# Designing a minibinder against a DUF2653 domain-containing protein

The target is a DUF2653 domain-containing protein from Paenibacillus.

Target sequence: MRLSEQEIINAICMHLAERKQLQPTQIEVEMMWDEDYGFSAEVHSEGRSYIIIASTIKEAIARYMLTQHNVEVISEQIHLQLNEEIVADIIYN

Starting minibinder: QEEDEDVSYYEVFEEDDDGKVKILVEFEDNGQTVIIYVDREDDHIIFTVVFPNGGELEFDMNEEDAKESDKVFAFMIHVIKKRLAALNQ

This is the structural model for those sequences.
């Protein structure tokens, strides 16, 4: 299974909204990649910005998979990839 | 010795009875400083960076990642330095 960049962004929005007691519509997410430091995301809400690292992105994806697809996944099964956009591949083995 | 090429020094403080921690970081190439406040939110650690212009940037990571600090600190410094460079333009 593969999640699109928009699906990853949605997962991050829902996860952080719950943790920060905000509405998902108050959160803007920009996915980022760095050749030295890997994947991260910049999050904006109410004129503030914060950075989450790949493990937090995967945490959000795992929660999204459980709540939206009723599938339990662990971070080792989630692989972030940089193609034309950033995607997440879920590998079931 | 220096753990990070871009940082000339840092110093960790406990600021008050709430157990708040703050880190002063000075960068080598321009002498600019930022203050990083460390807070806990459930099982996550929040680093709040305050820039010279009063702007803020937070880093949100789980406790386990925060304890594996060499790479995480280097990543944070990398991002902070890019933001400082943008502010100076």
């Amino acid at each position: 299974m593969r999640l699109s960049e928009q699906e990853i962004i949605n997962a991050i929005c829902m996860h952080l909204a719950e943790r920060k007691q905000l509405q998902p519509t108050q959160i803007e997410v920009e996915m980022m990649w760095d050749e030295d430091y890997g994947f991260s995301a910049e999050v904006h809400s109410e004129g503030r910005s914060y950075i989450i690292i790949a493990s937090t992105i995967k945490e959000a994806i795992a929660r999204y998979m459980l709540t939206q697809h009723n599938v339990e996944v662990i971070s080792e099964q989630i692989h972030l990839q940089l193609n034309e956009e950033i995607v997440a591949d879920i590998i079931y083995n | 010795q220096e753990e990070d090429e871009d940082v000339s020094y840092y110093e960790v403080f406990e600021e008050d009875d709430d157990g708040k921690v703050k880190i002063l970081v000075e960068f080598e190439d321009n002498g600019q400083t930022v203050i990083i406040y460390v807070d806990r939110e459930d099982d996550h650690i929040i680093f709040t960076v305050v820039f010279p212009n009063g702007g803020e940037l937070e880093f949100d990571m789980n406790e386990e990642d925060a304890k594996e600090s060499d790479k995480v600190f280097a990543f944070m410094i990398h991002v902070i330095k890019k933001r400082l460079a943008a502010l100076n333009q």

All structures here were computed, and every gain, loss or lack of change is an estimate rather than a measurement.

## The second helix and fifth strand

The first trial, F to Y at position 75, was expected to leave affinity about the same. On the binder's second helix, the original ring lay against target Y37, I51 and I53. Tyrosine kept that packing and added a hydrogen bond to target S40, perhaps only repaying the cost of taking its hydroxyl out of water. The starting design remained the running best.

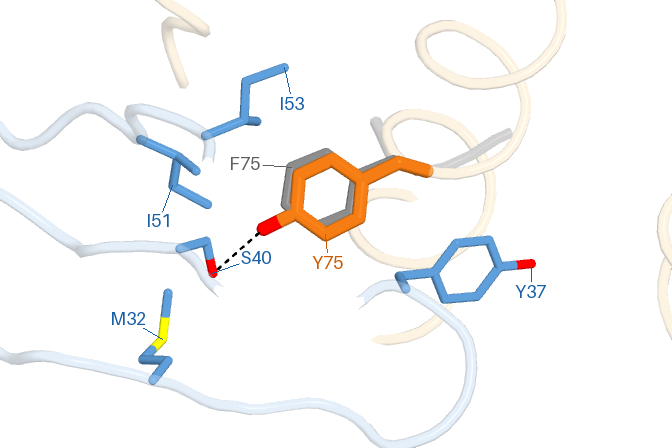
F to Y at position 75 near target Y37, S40, I51 and I53, with the old side chain gray, the new one orange and target residues blue. Only one of the repeated predictions is pictured each time, with dashes for its possible hydrogen bonds; only those that persist from model to model count as bonds in the text.

Combining F to W at position 59 with R to F at position 83 was expected to hurt greatly. Binder F59, on the fifth strand, had touched target I51, while binder R83, on the second helix, had formed a salt bridge with target E42. The variant could not be placed reliably on the target, so added bulk and lost charge were both suspects.

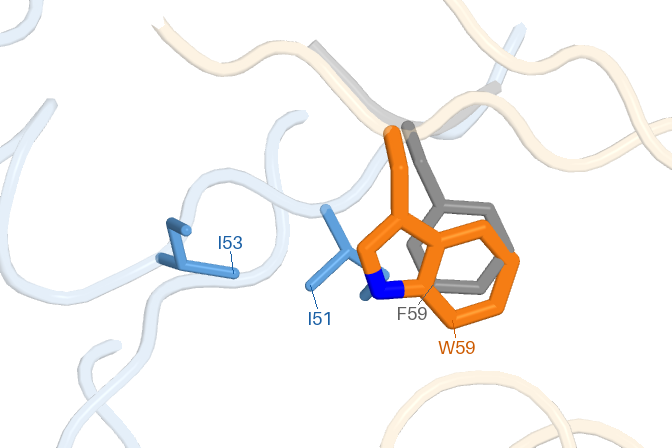
F to W at position 59, with target I51 and I53.

Replacing L with Q at position 57 made no appreciable difference to predicted binding. Leucine had reached target S49 and I51 from the fifth strand; glutamine kept only I51. Elsewhere, binder D60 met target Y50 and binder R83 lost its salt bridge. The position seemed to tolerate a polar side chain, but the replacement was not kept.

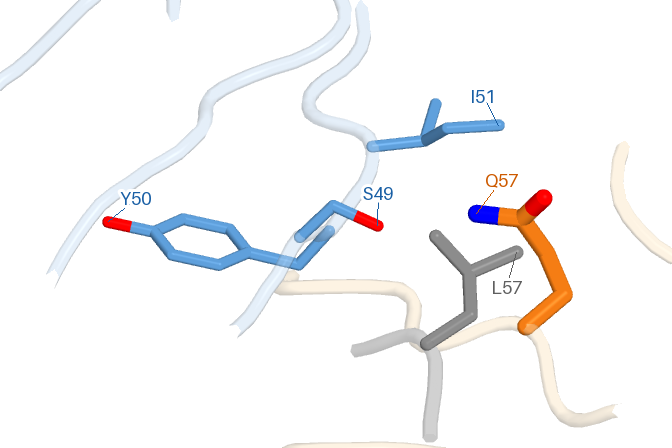
L to Q at position 57, with target S49, Y50 and I51.

## Around target R19 and the strand pairing

A trial of E to D at position 41, L to F at position 57 and D to E at position 60 was expected to reduce affinity. The shorter acid on the binder's third strand held target R19 but no longer reached K20. Binder F57 lost target S49, and binder E60 kept its salt bridges but lost target I52. Side-chain length may have mattered even with charge conserved, though no replacement could be singled out.

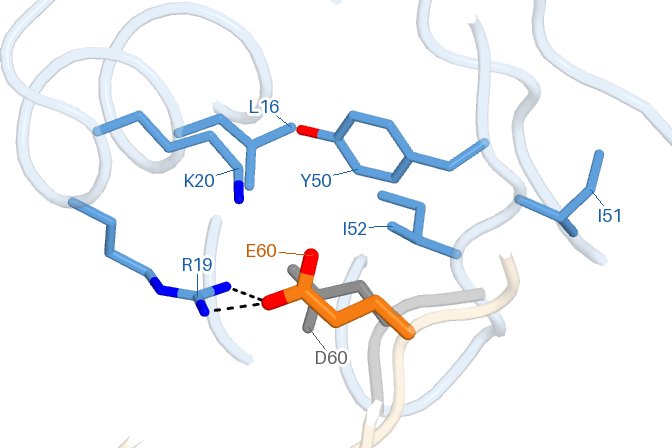
D to E at position 60, with target R19, K20, I51 and I52.

With H to Y at position 44, the design was expected to be a stronger binder. On the binder's fourth strand, both residues rested against target R19 and hydrogen-bonded to target E59, and the only new contact was between binder D60 and target Y50. The larger ring might have covered the arginine better, although the contacts did not establish that. This became the running best.

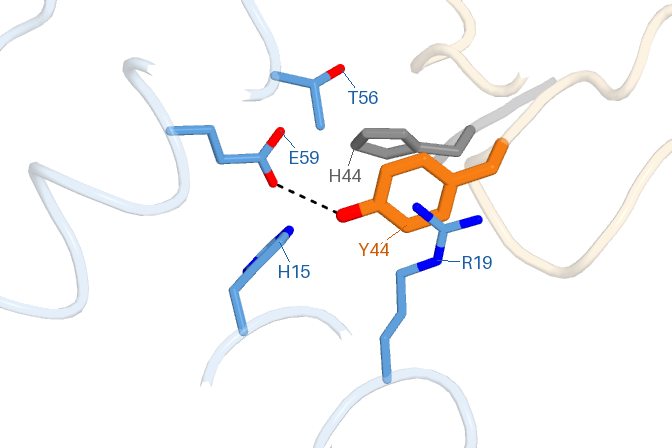
H to Y at position 44, with target H15, R19, T56 and E59.

Next came Q to N at position 1, E to I at position 58 and N to P at position 62, together expected to enhance affinity. On the fifth strand, E58 had touched target Y50 and made a backbone hydrogen bond with I51. Isoleucine kept these, added packing against target R48 and extended the backbone pairing to S49, while binder E56 gained a salt bridge to R48.

A beta-branched residue suits a strand and may have steadied this pairing, but its share of the gain was not isolated. Binder position 1 stayed clear of the target, and position 62 only grazed it before and after. All three replacements were carried forward.

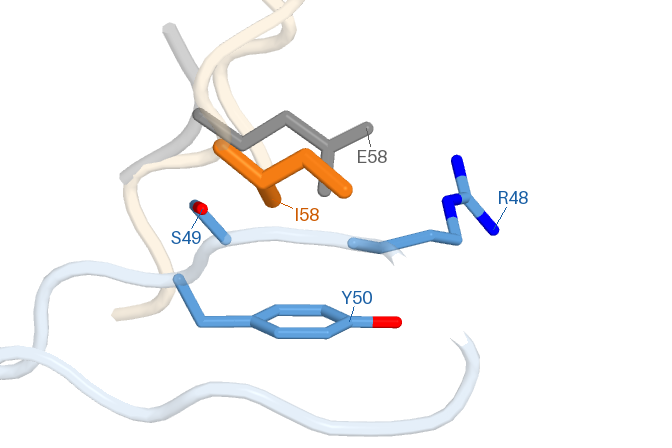
E to I at position 58, with target R48, S49 and Y50.

## The helix facing target Y37

A to R at position 74 with F to V at position 75 gave a much weaker expected binder. Alanine had nestled against target Y37, whereas arginine found no lasting partner. Valine retained Y37 but fell short of target I51 and I53, and the backbone bond to target S49 disappeared. The pair probably left this hydrophobic patch poorly filled, and was discarded.

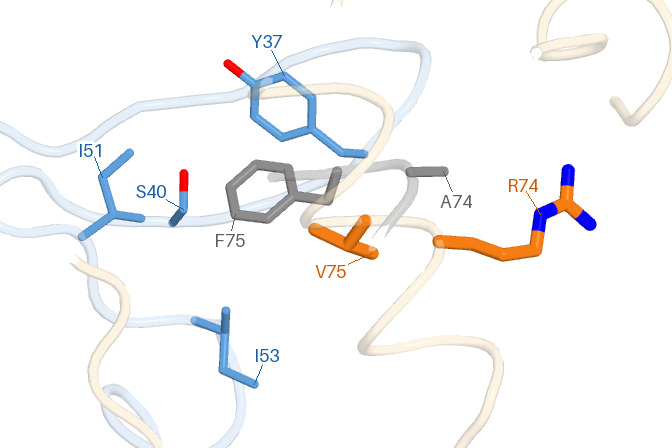
A to R at position 74 and F to V at position 75, with target Y37, S40, I51 and I53.

D to E at position 60, F to M at position 75 and R to A at position 83 were jointly expected to hurt. Binder E60 added target K20 and Y50 to the aspartate's partners. However, methionine missed target I51 and I53, and alanine gave up the salt bridge to target E42. The losses along the helix plausibly outweighed anything the longer acid offered.

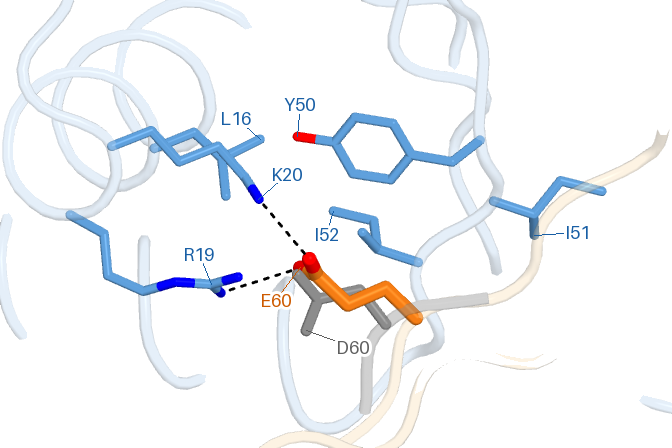
D to E at position 60, with target R19, K20, Y50 and I51.

## The binder's fold and the strand near target I53

T to I at position 48 and S to A at position 69 were expected to help. Neither binder site, on the fourth strand and second helix respectively, had a stable target contact before or after, so the interface offered no explanation. Isoleucine suits strands and alanine suits helices, which might have firmed up the fold. Both entered the running best.

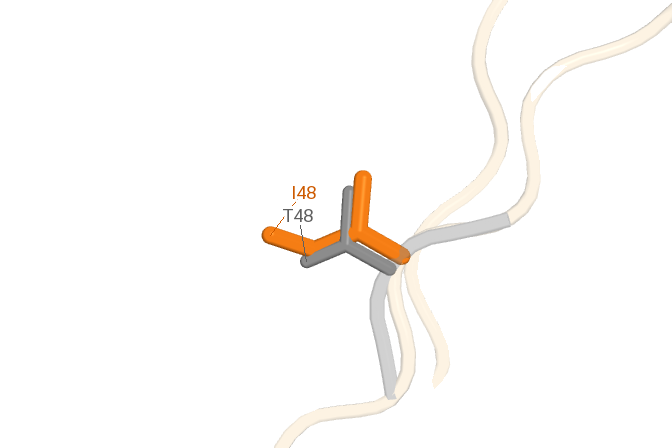
T to I at position 48, with no target residue near enough to show.

The trial pairing V to P at position 38 with M to I at position 61 was expected to enhance affinity. Position 38, on the binder's third strand, remained out of contact with the target. On the fifth strand, isoleucine met target I53 just as methionine had. Its lower flexibility might have helped, but the contacts did not account for the gain. Both replacements were retained.

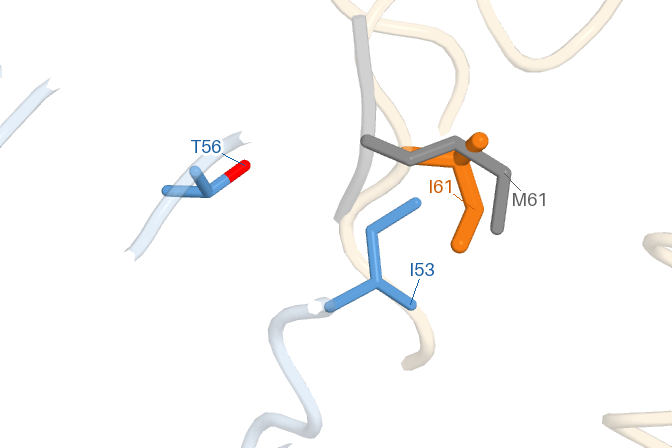
M to I at position 61, with target I53 and T56.

## The paired strands and their surroundings

Expected affinity fell steeply with Y to D at position 44, I to Q at position 58 and P to Y at position 62. Binder D44 formed a salt bridge with target R19 but lost the ring's packing and its hydrogen bond to E59. Binder Q58 lost target R48 and the backbone bond to S49. Binder Y62 left the proline's partner, target I53, for H15, R19, T56 and E59, and the whole binder shifted. The new contacts apparently could not compensate for a disturbed strand pairing.

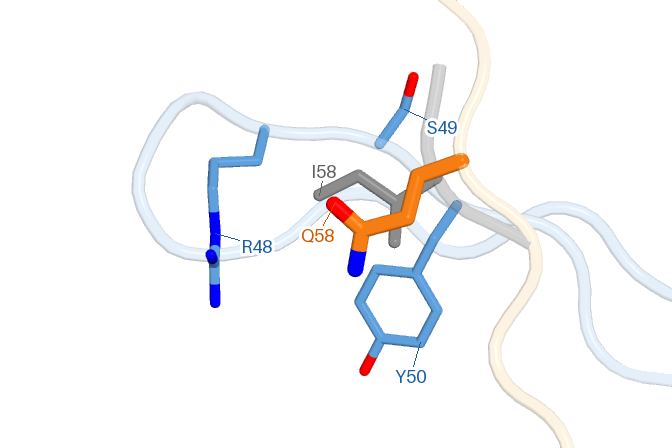
I to Q at position 58, with target R48, S49 and Y50.

For A to E at position 85, the expected effect was neutral. This site, late in the binder's second helix, made no sustained target contact with either residue, so the added charge presumably had little to act on. The running best stood.

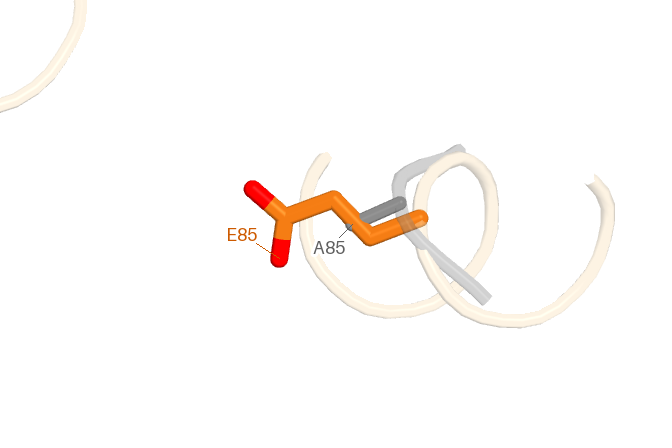
A to E at position 85, with no target residue in range.

E to K at position 28, Y to H at position 44 and I to P at position 58 produced what was expected to be a weaker binder. The binder loop holding position 28 stayed away from the target. Histidine kept target R19 but lost E59. Proline, which has no backbone NH to donate, lost the bond to target S49 as well as the packing against R48. Fraying of the paired strands was a reasonable, though unisolated, cause.

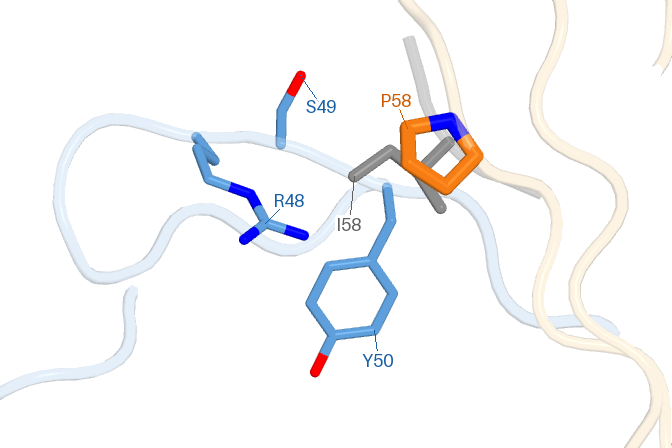
I to P at position 58, with target R48, S49 and Y50.

Together, Y to M at position 44, I to V at position 58 and F to I at position 75 were expected to reduce affinity severely. The original residues had covered target R19, R48 and Y50, and the patch around Y37. No trustworthy complex emerged, so new contacts could not be assessed. All the replacements were hydrophobic, suggesting that size and shape mattered too.

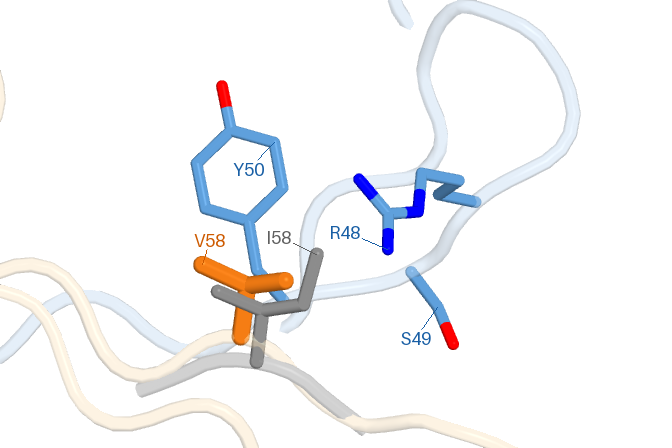
I to V at position 58, with target R48, S49 and Y50.

## The interface margins and the helices

The combination of E to Y at position 56, D to Y at position 65 and R to K at position 83 was expected to hurt badly. Binder Y56 lost the salt bridge to target R48. On the binder's first helix, Y65 touched target I53 and S55 but lacked the aspartate's hydrogen bond to S55, and binder I61 lost hold of I53. Lysine preserved the bridge to target E42, making the tyrosines the likelier source of trouble.

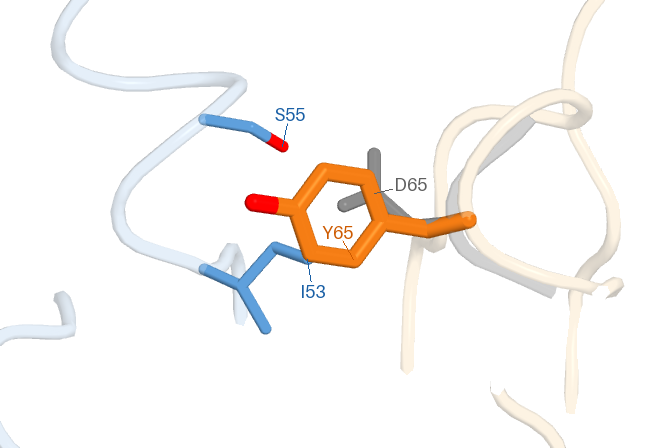
D to Y at position 65, with target I53 and S55.

L to I at position 84 was expected to neither help nor hurt. Neither isomer engaged the target from this part of the binder's second helix, consistent with the lack of effect, and leucine stayed.

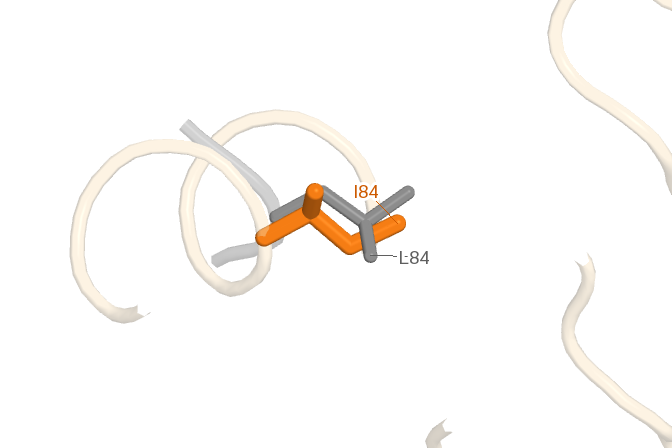
L to I at position 84, with no target residue close by.

A far weaker binder was expected from P to L at position 62 with F to I at position 75. Binder L62 merely brushed target T56, where proline had rested on I53. Binder I75 held target Y37 and I51 and picked up S40, but also lost I53. The binder moved, bringing its E64 close to the like-charged target E59. Uncovering I53 and introducing this repulsion may both have contributed.

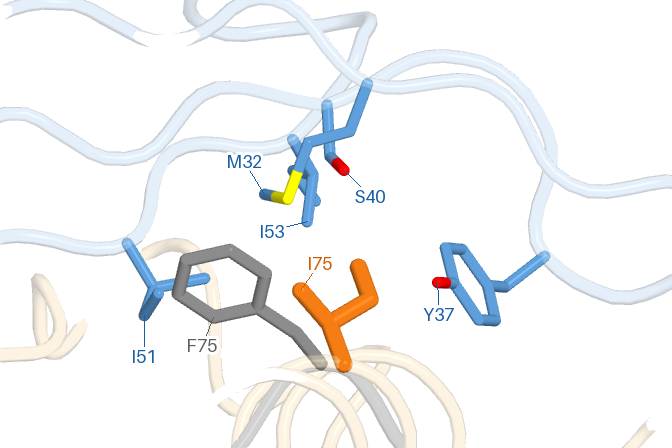
F to I at position 75, with the old binder superimposed on the new pose beside target Y37, S40, I51 and I53.

F to W at position 59, this time with K to R at position 82, was expected to reduce affinity. Tryptophan met target I51 as phenylalanine had, with no new partner for its bulk. On the binder's second helix, arginine made only glancing contact with target D34, where lysine had formed a salt bridge. Tryptophan at 59 had fared poorly in both combinations, but was never tested alone.

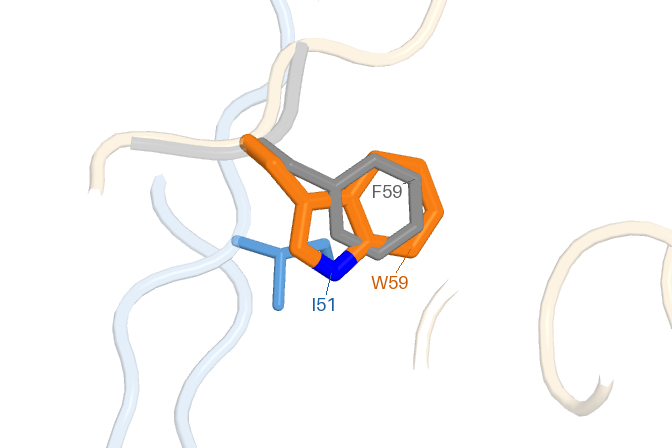
F to W at position 59, with target I51.

Replacing D with K at position 60 and H with I at position 78 was expected to hurt. Binder K60 kept the backbone bond to target I51, but traded the salt bridge with R19 for a positive charge close to target K20. Binder I78 still touched target Y37 but lost the histidine's hydrogen bond to D34. Repulsion and lost polar contacts could each have played a part.

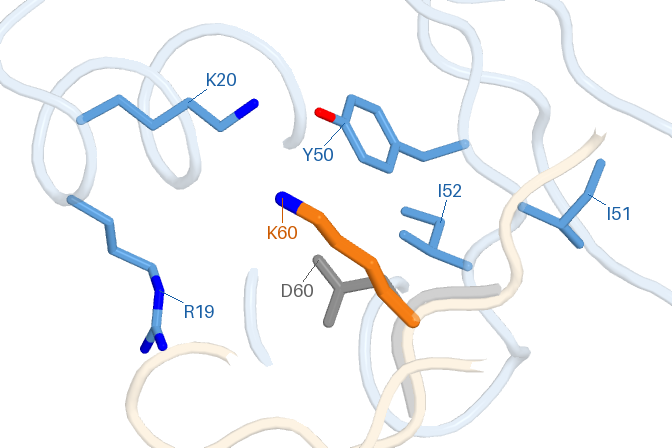
D to K at position 60, with target R19, K20, Y50 and I51.

## What the target wants from a binder

The overall best design came from the trial at positions 38 and 61, and carried N1, P38, Y44, I48, I58, I61, P62 and A69. It was expected to be a much stronger binder than the starting design, with a confidently modelled interface.

Its sequence: NEEDEDVSYYEVFEEDDDGKVKILVEFEDNGQTVIIYPDREDDYIIFIVVFPNGGELIFDIPEEDAKEADKVFAFMIHVIKKRLAALNQ

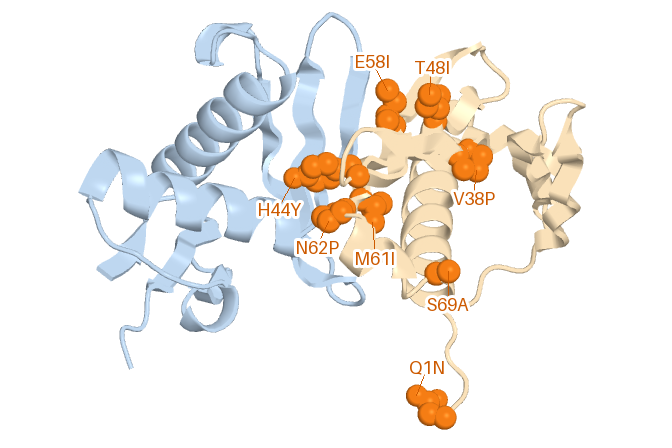
The final complex, with the target pale blue, the binder pale orange and side chains that differ from the start as orange spheres.

The predictions favored a binder strand paired with target S49 and I51 through the backbones of I58 and D60. Binder L57, F59, I61 and P62 provided nonpolar cover for target I51 and I53, although glutamine was tolerated at 57. They also favored a small residue at binder position 74 and an aromatic ring at 75 against target Y37. Phenylalanine and tyrosine both served at 75, while every combination with valine, methionine or isoleucine there did worse.

Around this center, the favored design had tyrosine at 44 to meet target R19 and E59, acids at 41 and 60 for target R19, an acid at 56 for target R48, and aspartate at 65 for target S55. Binder H78 and K82 addressed target D34, and a positive residue at 83 met target E42.

The predictions argued against proline or glutamine at binder position 58, tryptophan at 59, lysine at 60, bulkier residues at 62 and tyrosines at 56 and 65. Those warnings all came from combined replacements, so each is tentative on its own.